The target is a 2,3-diphosphoglycerate-dependent phosphoglycerate mutase from an unclassified Vibrio, possibly just one domain of the enzyme.

Target sequence: MLLIKKPFIFMRHGETQANQGNLFCGATDIPLNESGREQAIKARRVLKKLDISNLNVISSSMQRAQQTTQLALPDVNFVTNADLSERSWGEWEMTAITHSVSYFDTPPGGEPWSAFIHRVTQALNNILLANEFPLIVAHSGVYRVIQFHATGSPNGARVPNATPVRFWPEADSWQQQIVQE

Starting binder: MYTEIEMRRMFFLALSKFMDENGFKKMSELDDDDLDEFLRKLAEENGMTPEEREEAAKFLKELIKEFKNEEPAVQ

Computed backbone of the complex, before any changes:
């Protein structure tokens, strides 16, 4: 299943206590911390450069993504999508990240990478079919699925919290750019 | 013919599926015999010509280096 070649904007949720504490966090539904709320509010300036009156906004159903959306776009209605939820890390959830892991590693009770790609790609494609230029607010794992489609690998630079990134197709590939203030 | 991005996507998905079906939980659990079996299955499922199979084997050799490298965890 390929990602539908239509332009969109992606934004990772703001900082949480798990980000600050360097913990695995996927299926565990924790809120933004204070810094994450400030990041989301700050994103308003960047998002003003877009015509927000025409934006279709879709958020992961997890509270950290919804809170980011509410704070970044306080006057804009949005739809939630549970299939944009972060990869489940199973028994590793809320434990310290003391080592690097491969995407191919499946934690006990966790979600295999292939299953995660499948549900996220399906969700992204449904959104892209229904919307001309959506803003999608979700998680670092979802960004890695997009990266996987764009380059053939989930590896690459990290996406900062609450930072809008524009994606668009170009020839046989994808381009991305952080949206400037 | 497959582009490089299509080849990378195919290998990532197929290897993840192979590991899941055979009960591998970590990349470090795969030995050379496991990777040979993976390539054999991949070639059969995609109807690869001998030339395509040779190119796939070379491509996987380069990708295994990437797949086995540790990387920052994601949240």
């Amino acid at each position: 299943m390929l990602l539908i070649k239509k332009p969109f904007i992606f934004m990772r949720h703001g900082e949480t206590q798990a980000n600050q504490g360097n913990l695995f966090c996927g299926a565990t539904d924790i809120p933004l911390n204070e810094s994450g709320r400030e990041q989301a509010i700050k994103a308003r300036r960047v998002l003003k450069k877009l015509d927000i009156s025409n934006l279709n906004v879709i958020s992961s159903s997890m509270q950290r993504a919804q809170q980011t959306t509410q704070l970044a776009l306080p006057d804009v209605n949005f739809v939630t999508n549970a299939d944009l939820s972060e990869r489940s890390w199973g028994e590793w959830e809320m434990t310290a990240i003391t080592h690097s892991v491969s995407y191919f590693d499946t934690p006990p009770g966790g979600e295999p990478w292939s299953a995660f790609i499948h549900r996220v790609t399906q969700a992204l494609n449904n959104i892209l079919l229904a919307n001309e230029f959506p803003l999608i607010v979700a998680h670092s794992g979802v960004y890695r699925v997009i990266q996987f489609h764009a380059t053939g690998s989930p590896n690459g630079a990290r996406v900062p919290n609450a930072t809008p990134v524009r994606f668009w197709p170009e020839a046989d590939s994808w381009q991305q750019q952080i949206v400037q203030e | 013919m497959y582009t490089e991005i299509e080849m990378r996507r195919m290998f990532f998905l197929a290897l993840s599926k192979f590991m899941d079906e055979n009960g591998f939980k970590k990349m470090s659990e795969l030995d050379d015999d496991d990777l040979d079996e993976f390539l054999r299955k991949l070639a059969e499922e995609n109807g690869m010509t001998p030339e395509e199979r040779e190119e796939a084997a070379k491509f996987l050799k380069e990708l295994i280096k990437e797949f086995k490298n540790e990387e920052p965890a994601v949240q």

All structures and effects on binding described here were computed rather than measured, and they may be mistaken.

Round 1 tested S16L in the binder's first helix, where Ser16 touched the target's Phe104 and hydrogen-bonded to the backbone of target Ser114. The variant scored level with its parent, the starting binder, and was dropped. Leucine added contact with target Trp113 but gave up the hydrogen bond, and two contacts elsewhere disappeared, so gains and losses may have cancelled.

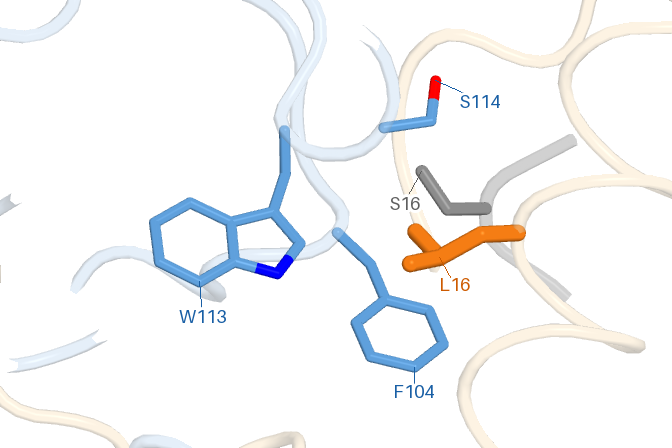
S16L beside target Phe104, Trp113 and Ser114, with the old side chain gray, the new one orange and target residues blue. The close-ups each come from a single predicted structure, whose polar contacts are dashed; the description keeps to bonds found in a majority of the models.

Round 2 made K26F at a loop lysine that lay against target Asp105. This scored above the parent and replaced it. The phenylalanine kept that contact and also reached target Trp92, suggesting a useful pairing of aromatic rings.

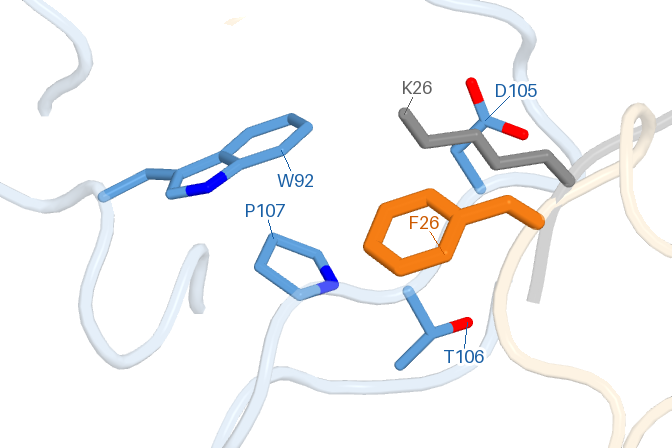
K26F near target Trp92 and Asp105.

In round 3, D20E lengthened a first-helix aspartate that touched target Pro112. The score hardly moved, and the parent stayed. Glutamate met the same proline and found no new partner.

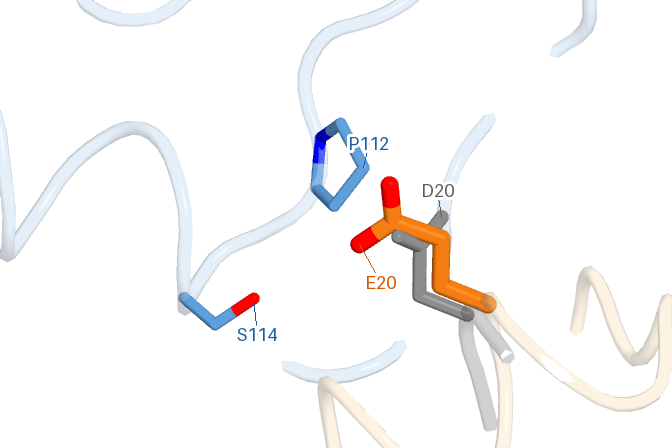
D20E with target Pro112 and Ser114.

Round 4 combined R8V+R9G+A73K. In the first helix, Arg8 touched target Gly152, while Arg9 rested on target Leu2 and Phe148 and hydrogen-bonded to the backbone of target Met1. Ala73, in the binder's tail, met target Ser140 and Arg144. The variant fell far below the parent, with no reliable bound structure. Removing two long side chains or placing a positive charge near target Arg144 could each have hurt.

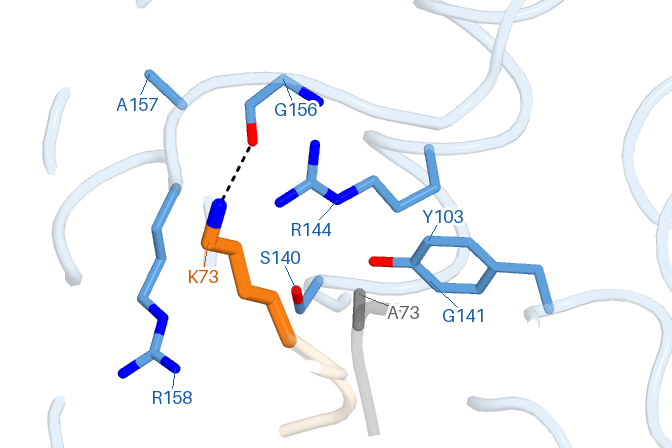
A73K near target Ser140, Arg144 and Arg158.

Round 5 tried F26S, removing the ring that lay on target Trp92 and Asp105. It scored below the parent. Serine hydrogen-bonded to the aspartate but missed the tryptophan, supporting the idea that the aromatic contact was what counted.

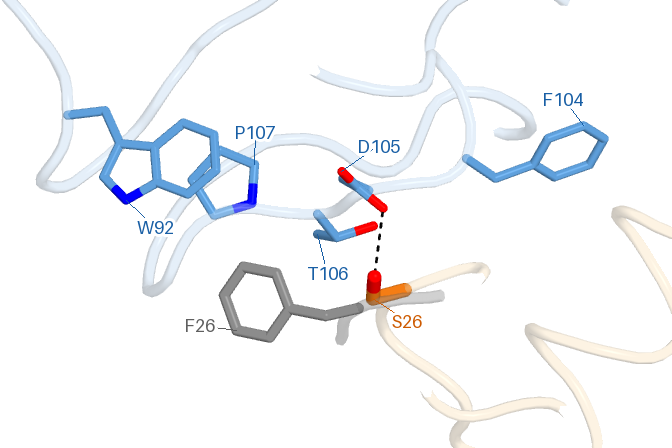
F26S beside target Trp92 and Asp105.

Round 6 brought A14G+M27F+L63M. Binder Ala14 and Leu63 had no steady contact with the target, whereas the loop residue Met27 touched target Phe104 and bonded through its backbone to target Asp105. Scoring above the parent, the trio was carried forward. Phe27 kept the backbone bond and now lay on target Ser102, and the binder's third helix gained backbone hydrogen bonds to target Ser102, Tyr103 and Asn155. The binder may have settled more snugly, though no single mutation could be credited.

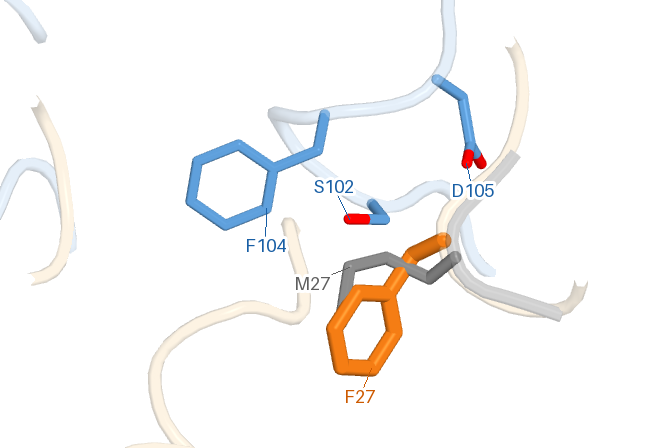
M27F among target Ser102, Phe104 and Asp105.

Round 7 returned to S16L. By now Ser16 touched target Phe104, Trp113 and Ser114, with hydrogen bonds to the last. The variant scored above the parent and took its place. Leucine retained all three neighbors without the hydrogen bonds, while binder Phe12 gained target Ile117 and binder Arg9 a backbone bond to target Gly152. A nonpolar side chain plausibly suited this aromatic patch, but given round 1, the benefit seemed to depend on the mutations adopted in between.

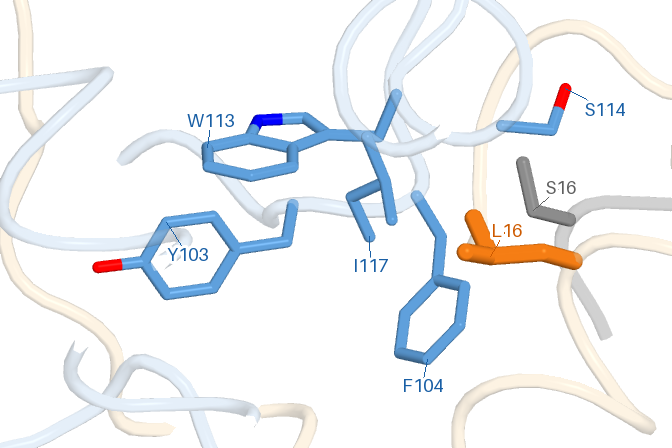
S16L with target Phe104, Trp113, Ser114 and Ile117.

Round 8 made R9F. The arginine touched target Leu2 and Phe148 and hydrogen-bonded to target Met1, His149 and Gly152. The result was far below the parent. Phenylalanine lay against target Phe148 and His149 but made none of those bonds and no longer reached the start of the target chain. This site apparently needed arginine's length and hydrogen-bond donors more than a ring.

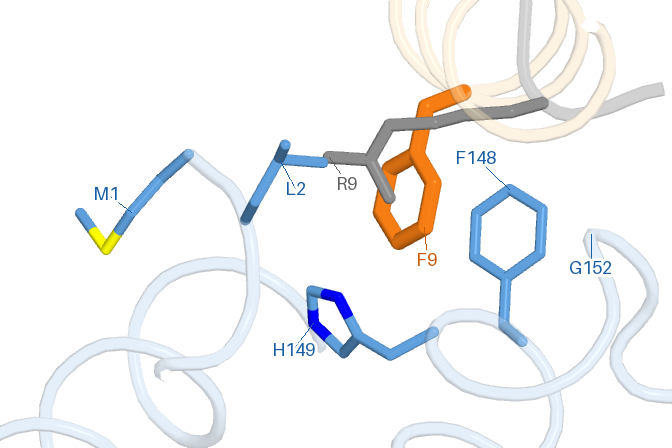
R9F near target Met1, Leu2, Phe148 and His149.

Round 9 tested K25R+E66D+V74S. Loop residue Lys25 shared a backbone bond with target Thr106, and Glu66 in the third helix bonded to target Ser153. In the tail, Val74 sat against target Phe24, Trp89 and Ile97, with a backbone bond to target Cys25. The variant scored about even with the parent and was not kept. Arg25 held its bond, Asp66 bonded through its backbone to target Asn155, and Ser74 traded its nonpolar contacts for a backbone bond to target Trp89 and contact with target Ser140. The tail seemed able to rearrange, although opposing effects could have been hidden.

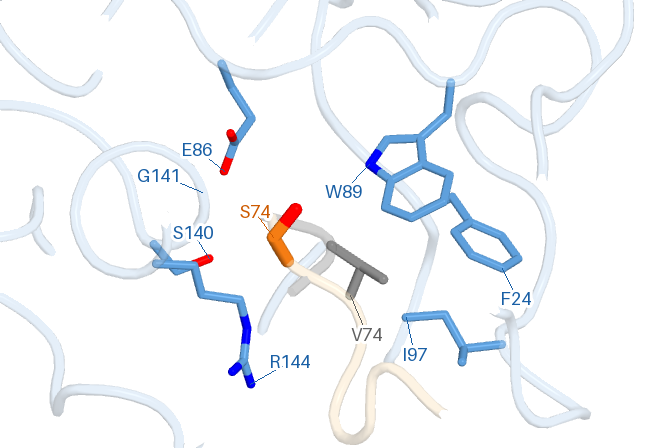
V74S with target Phe24, Trp89, Ile97 and Ser140.

Round 10 introduced E6Q+D20E+E71P+P72N. Binder Glu6 had no lasting target contact, and Asp20 hydrogen-bonded to target Ser114. In the tail, Glu71 formed a salt bridge with target Arg158, and Pro72 grazed target Ile97 and Val101. This set scored above the parent and was adopted. The salt bridge went, but Pro71 rested on target Ser100, and both it and Asn72 made backbone bonds to target Val101. Binder Phe11 also reached target Phe104. Since Glu20 merely kept its bond and had made no difference in round 3, the repositioned tail was a likely, though unproven, explanation.

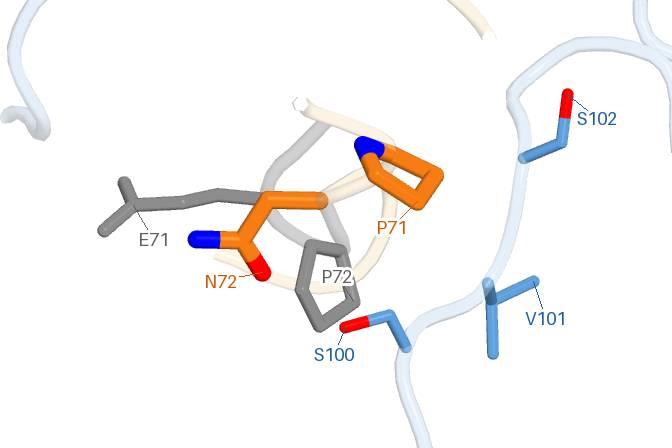
E71P+P72N along target Ser100, Val101 and Ser102, with the old binder overlaid on the new pose.

Round 11 combined L16A+E20D+F27I+A73L. Binder Leu16 lay on target Phe104, Trp113 and Ser114, and Glu20 bonded to that serine. Binder Phe27 touched target Ser102 and Phe104, while Ala73 met target Val101 and Tyr103. The combination came in below the parent. Ala16 lost the tryptophan, Asp20 its hydrogen bond and Ile27 target Ser102. Leu73 gained target Phe24 and Trp89 but lost a backbone bond to target Val101. The smaller side chains probably cost more than the larger one recovered.

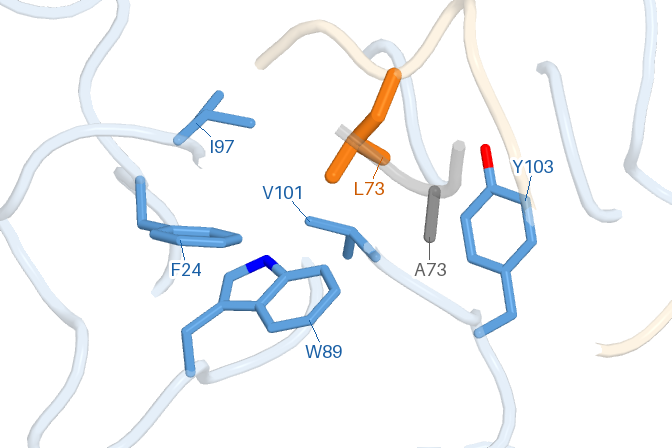
A73L among target Phe24, Trp89, Val101 and Tyr103, with the old binder overlaid on the new pose.

Round 12 made R9M+E20D+F26L+F67I. These replaced the binder's hydrogen-bonding Arg9, the glutamate bonded to target Ser114, the ring on target Trp92, and a third-helix ring touching target Tyr103, Phe104, Pro154 and Asn155. The score dropped far below the parent's, and no dependable binding geometry emerged. Rounds 5 and 8 made positions 26 and 9 likely culprits, without clearing the others.

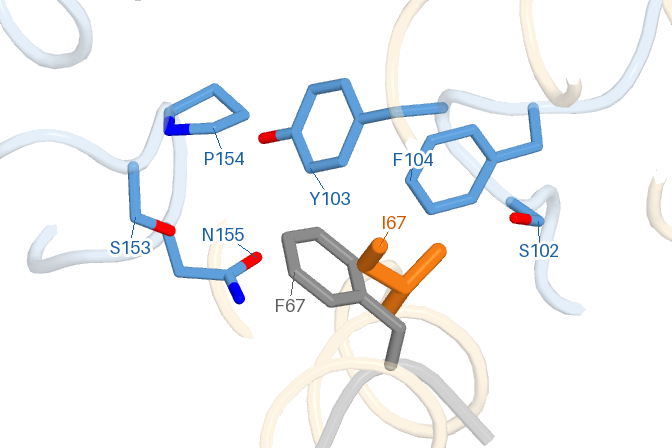
F67I near target Tyr103, Phe104, Pro154 and Asn155, with the variant overlaid on the parent's pose.

In round 13, M19Y replaced a first-helix methionine resting on target Phe104. It scored below the parent. Tyrosine touched the same ring, but binder Phe11 no longer did. Perhaps a flexible methionine shared this crowded spot more easily than a rigid ring could.

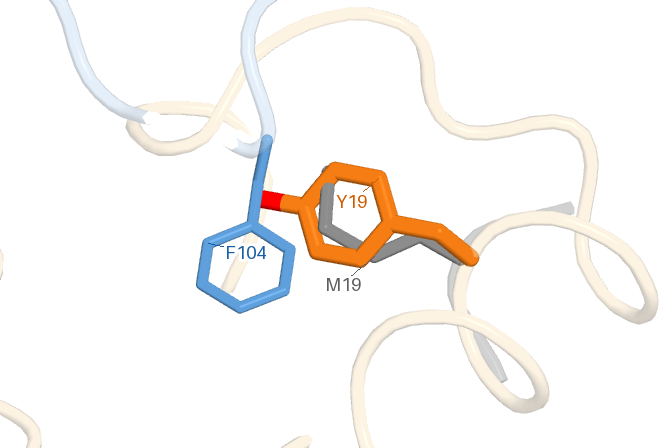
M19Y beside target Phe104.

Round 14 tried F67Y, adding a hydroxyl to the ring that met target Tyr103, Phe104, Pro154 and Asn155. The score was essentially unchanged, and the parent was retained. Tyrosine kept only target Phe104, but binder Glu66 and Glu70 settled against target Asn155 and Tyr103, possibly compensating.

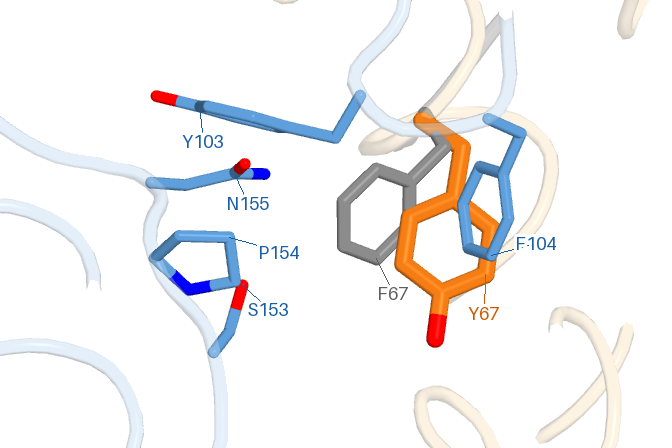
F67Y with target Tyr103, Phe104, Pro154 and Asn155.

Round 15 tested I5T+F12Y+L15I+P71M. Along the first helix, Ile5 touched target Thr151, Leu15 touched target Phe104, and Phe12 nestled among target Tyr103, Phe104, Ile117, Phe148 and Pro154. Binder Pro71 met target Ser100 and Val101. This variant landed far below the parent. The three helix positions kept their partners, while Met71 shifted to target Ser102 and lost its backbone bond, and a few contacts elsewhere vanished. Burying the hydroxyl of Tyr12 in a largely nonpolar pocket may have been costly, but the contacts alone did not explain so large a fall.

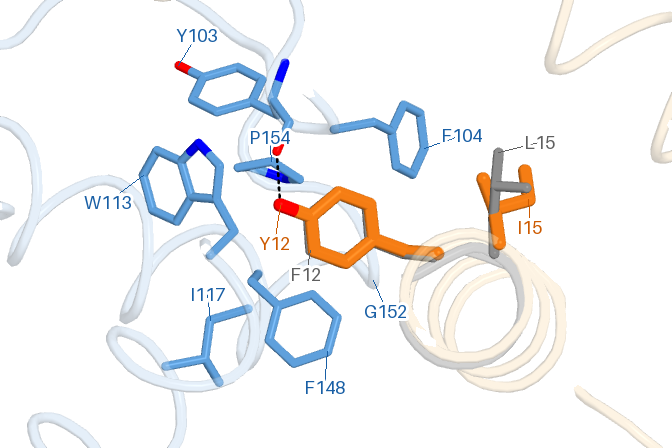
F12Y+L15I among target Tyr103, Phe104, Ile117, Phe148 and Pro154.

Round 16 brought L13F+L15K+M19Q+V74I. Binder Leu13 touched target Phe148, Leu15 and Met19 both lay on target Phe104, and Val74 met target Phe24, Trp89, Ile97 and Val101. The variant scored far below the parent and could not be placed on the target with confidence. Putting a charged and a polar side chain beside target Phe104 was a plausible cause, although the two enlarged residues might also have clashed.

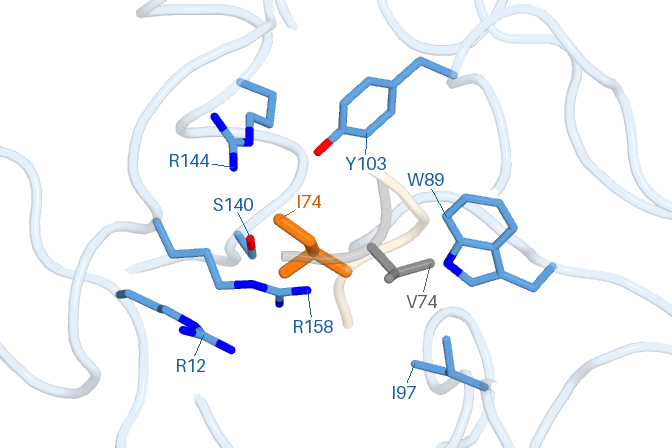
V74I near target Trp89, Ile97 and Tyr103.

Round 17 made F67W, enlarging the ring that touched target Tyr103, Phe104, Pro154 and Asn155. It scored on a par with the parent, which stayed. Like tyrosine, tryptophan held only target Phe104, suggesting that an aromatic contact there was sufficient and extra bulk added nothing.

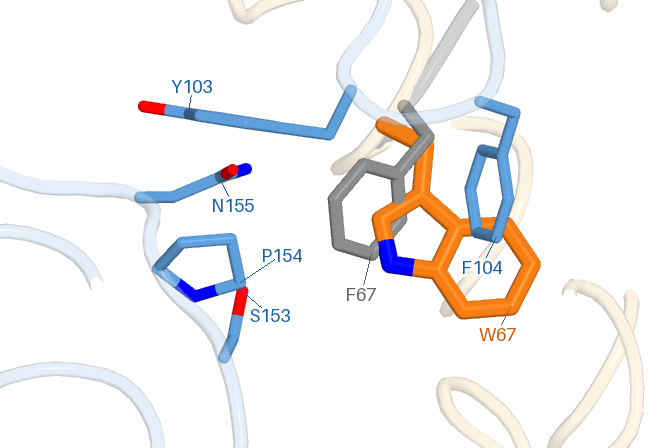
F67W with target Tyr103, Phe104, Pro154 and Asn155.

The best design was therefore the one from round 10, carrying E6Q+A14G+S16L+D20E+K26F+M27F+L63M+E71P+P72N. It scored far above the starting binder, with a confidently predicted interface.

Final binder: MYTEIQMRRMFFLGLLKFMEENGFKFFSELDDDDLDEFLRKLAEENGMTPEEREEAAKFLKEMIKEFKNEPNAVQ

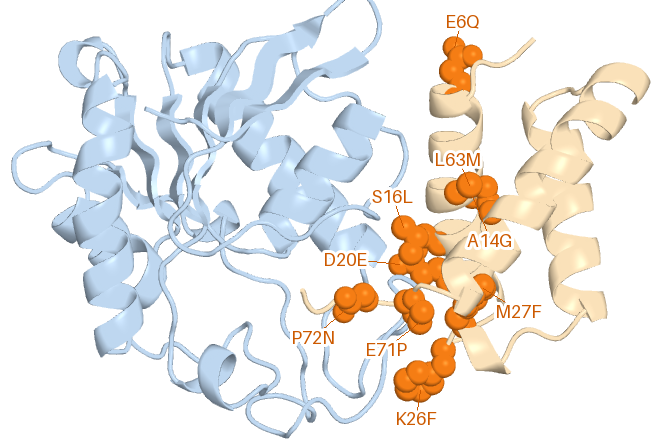
The final complex, with the target pale blue, the binder pale orange and the side chains that differ from the start as orange spheres.

Taken together, the predictions favored a nonpolar cluster around target Phe104, built from binder Phe11, Phe12, Leu15, Leu16, Met19, Phe27 and an aromatic residue at 67. Within it, Phe12 also reached target Ile117 and Phe148, and Leu16 reached target Trp113. On the flanks, they favored arginine at binder position 9, hydrogen-bonding to target Met1 and His149, and phenylalanine at 26 against target Trp92. The tail appeared more adaptable, with the best design holding target Val101 through backbone bonds from binder residues 71 to 73.

The clearest changes to avoid, on these predictions, were replacing binder Arg9, shrinking Phe26 and putting tyrosine at 19. Polar or charged side chains at binder positions 12, 15 and 19 also looked unfavorable, though that evidence came only from combined mutations.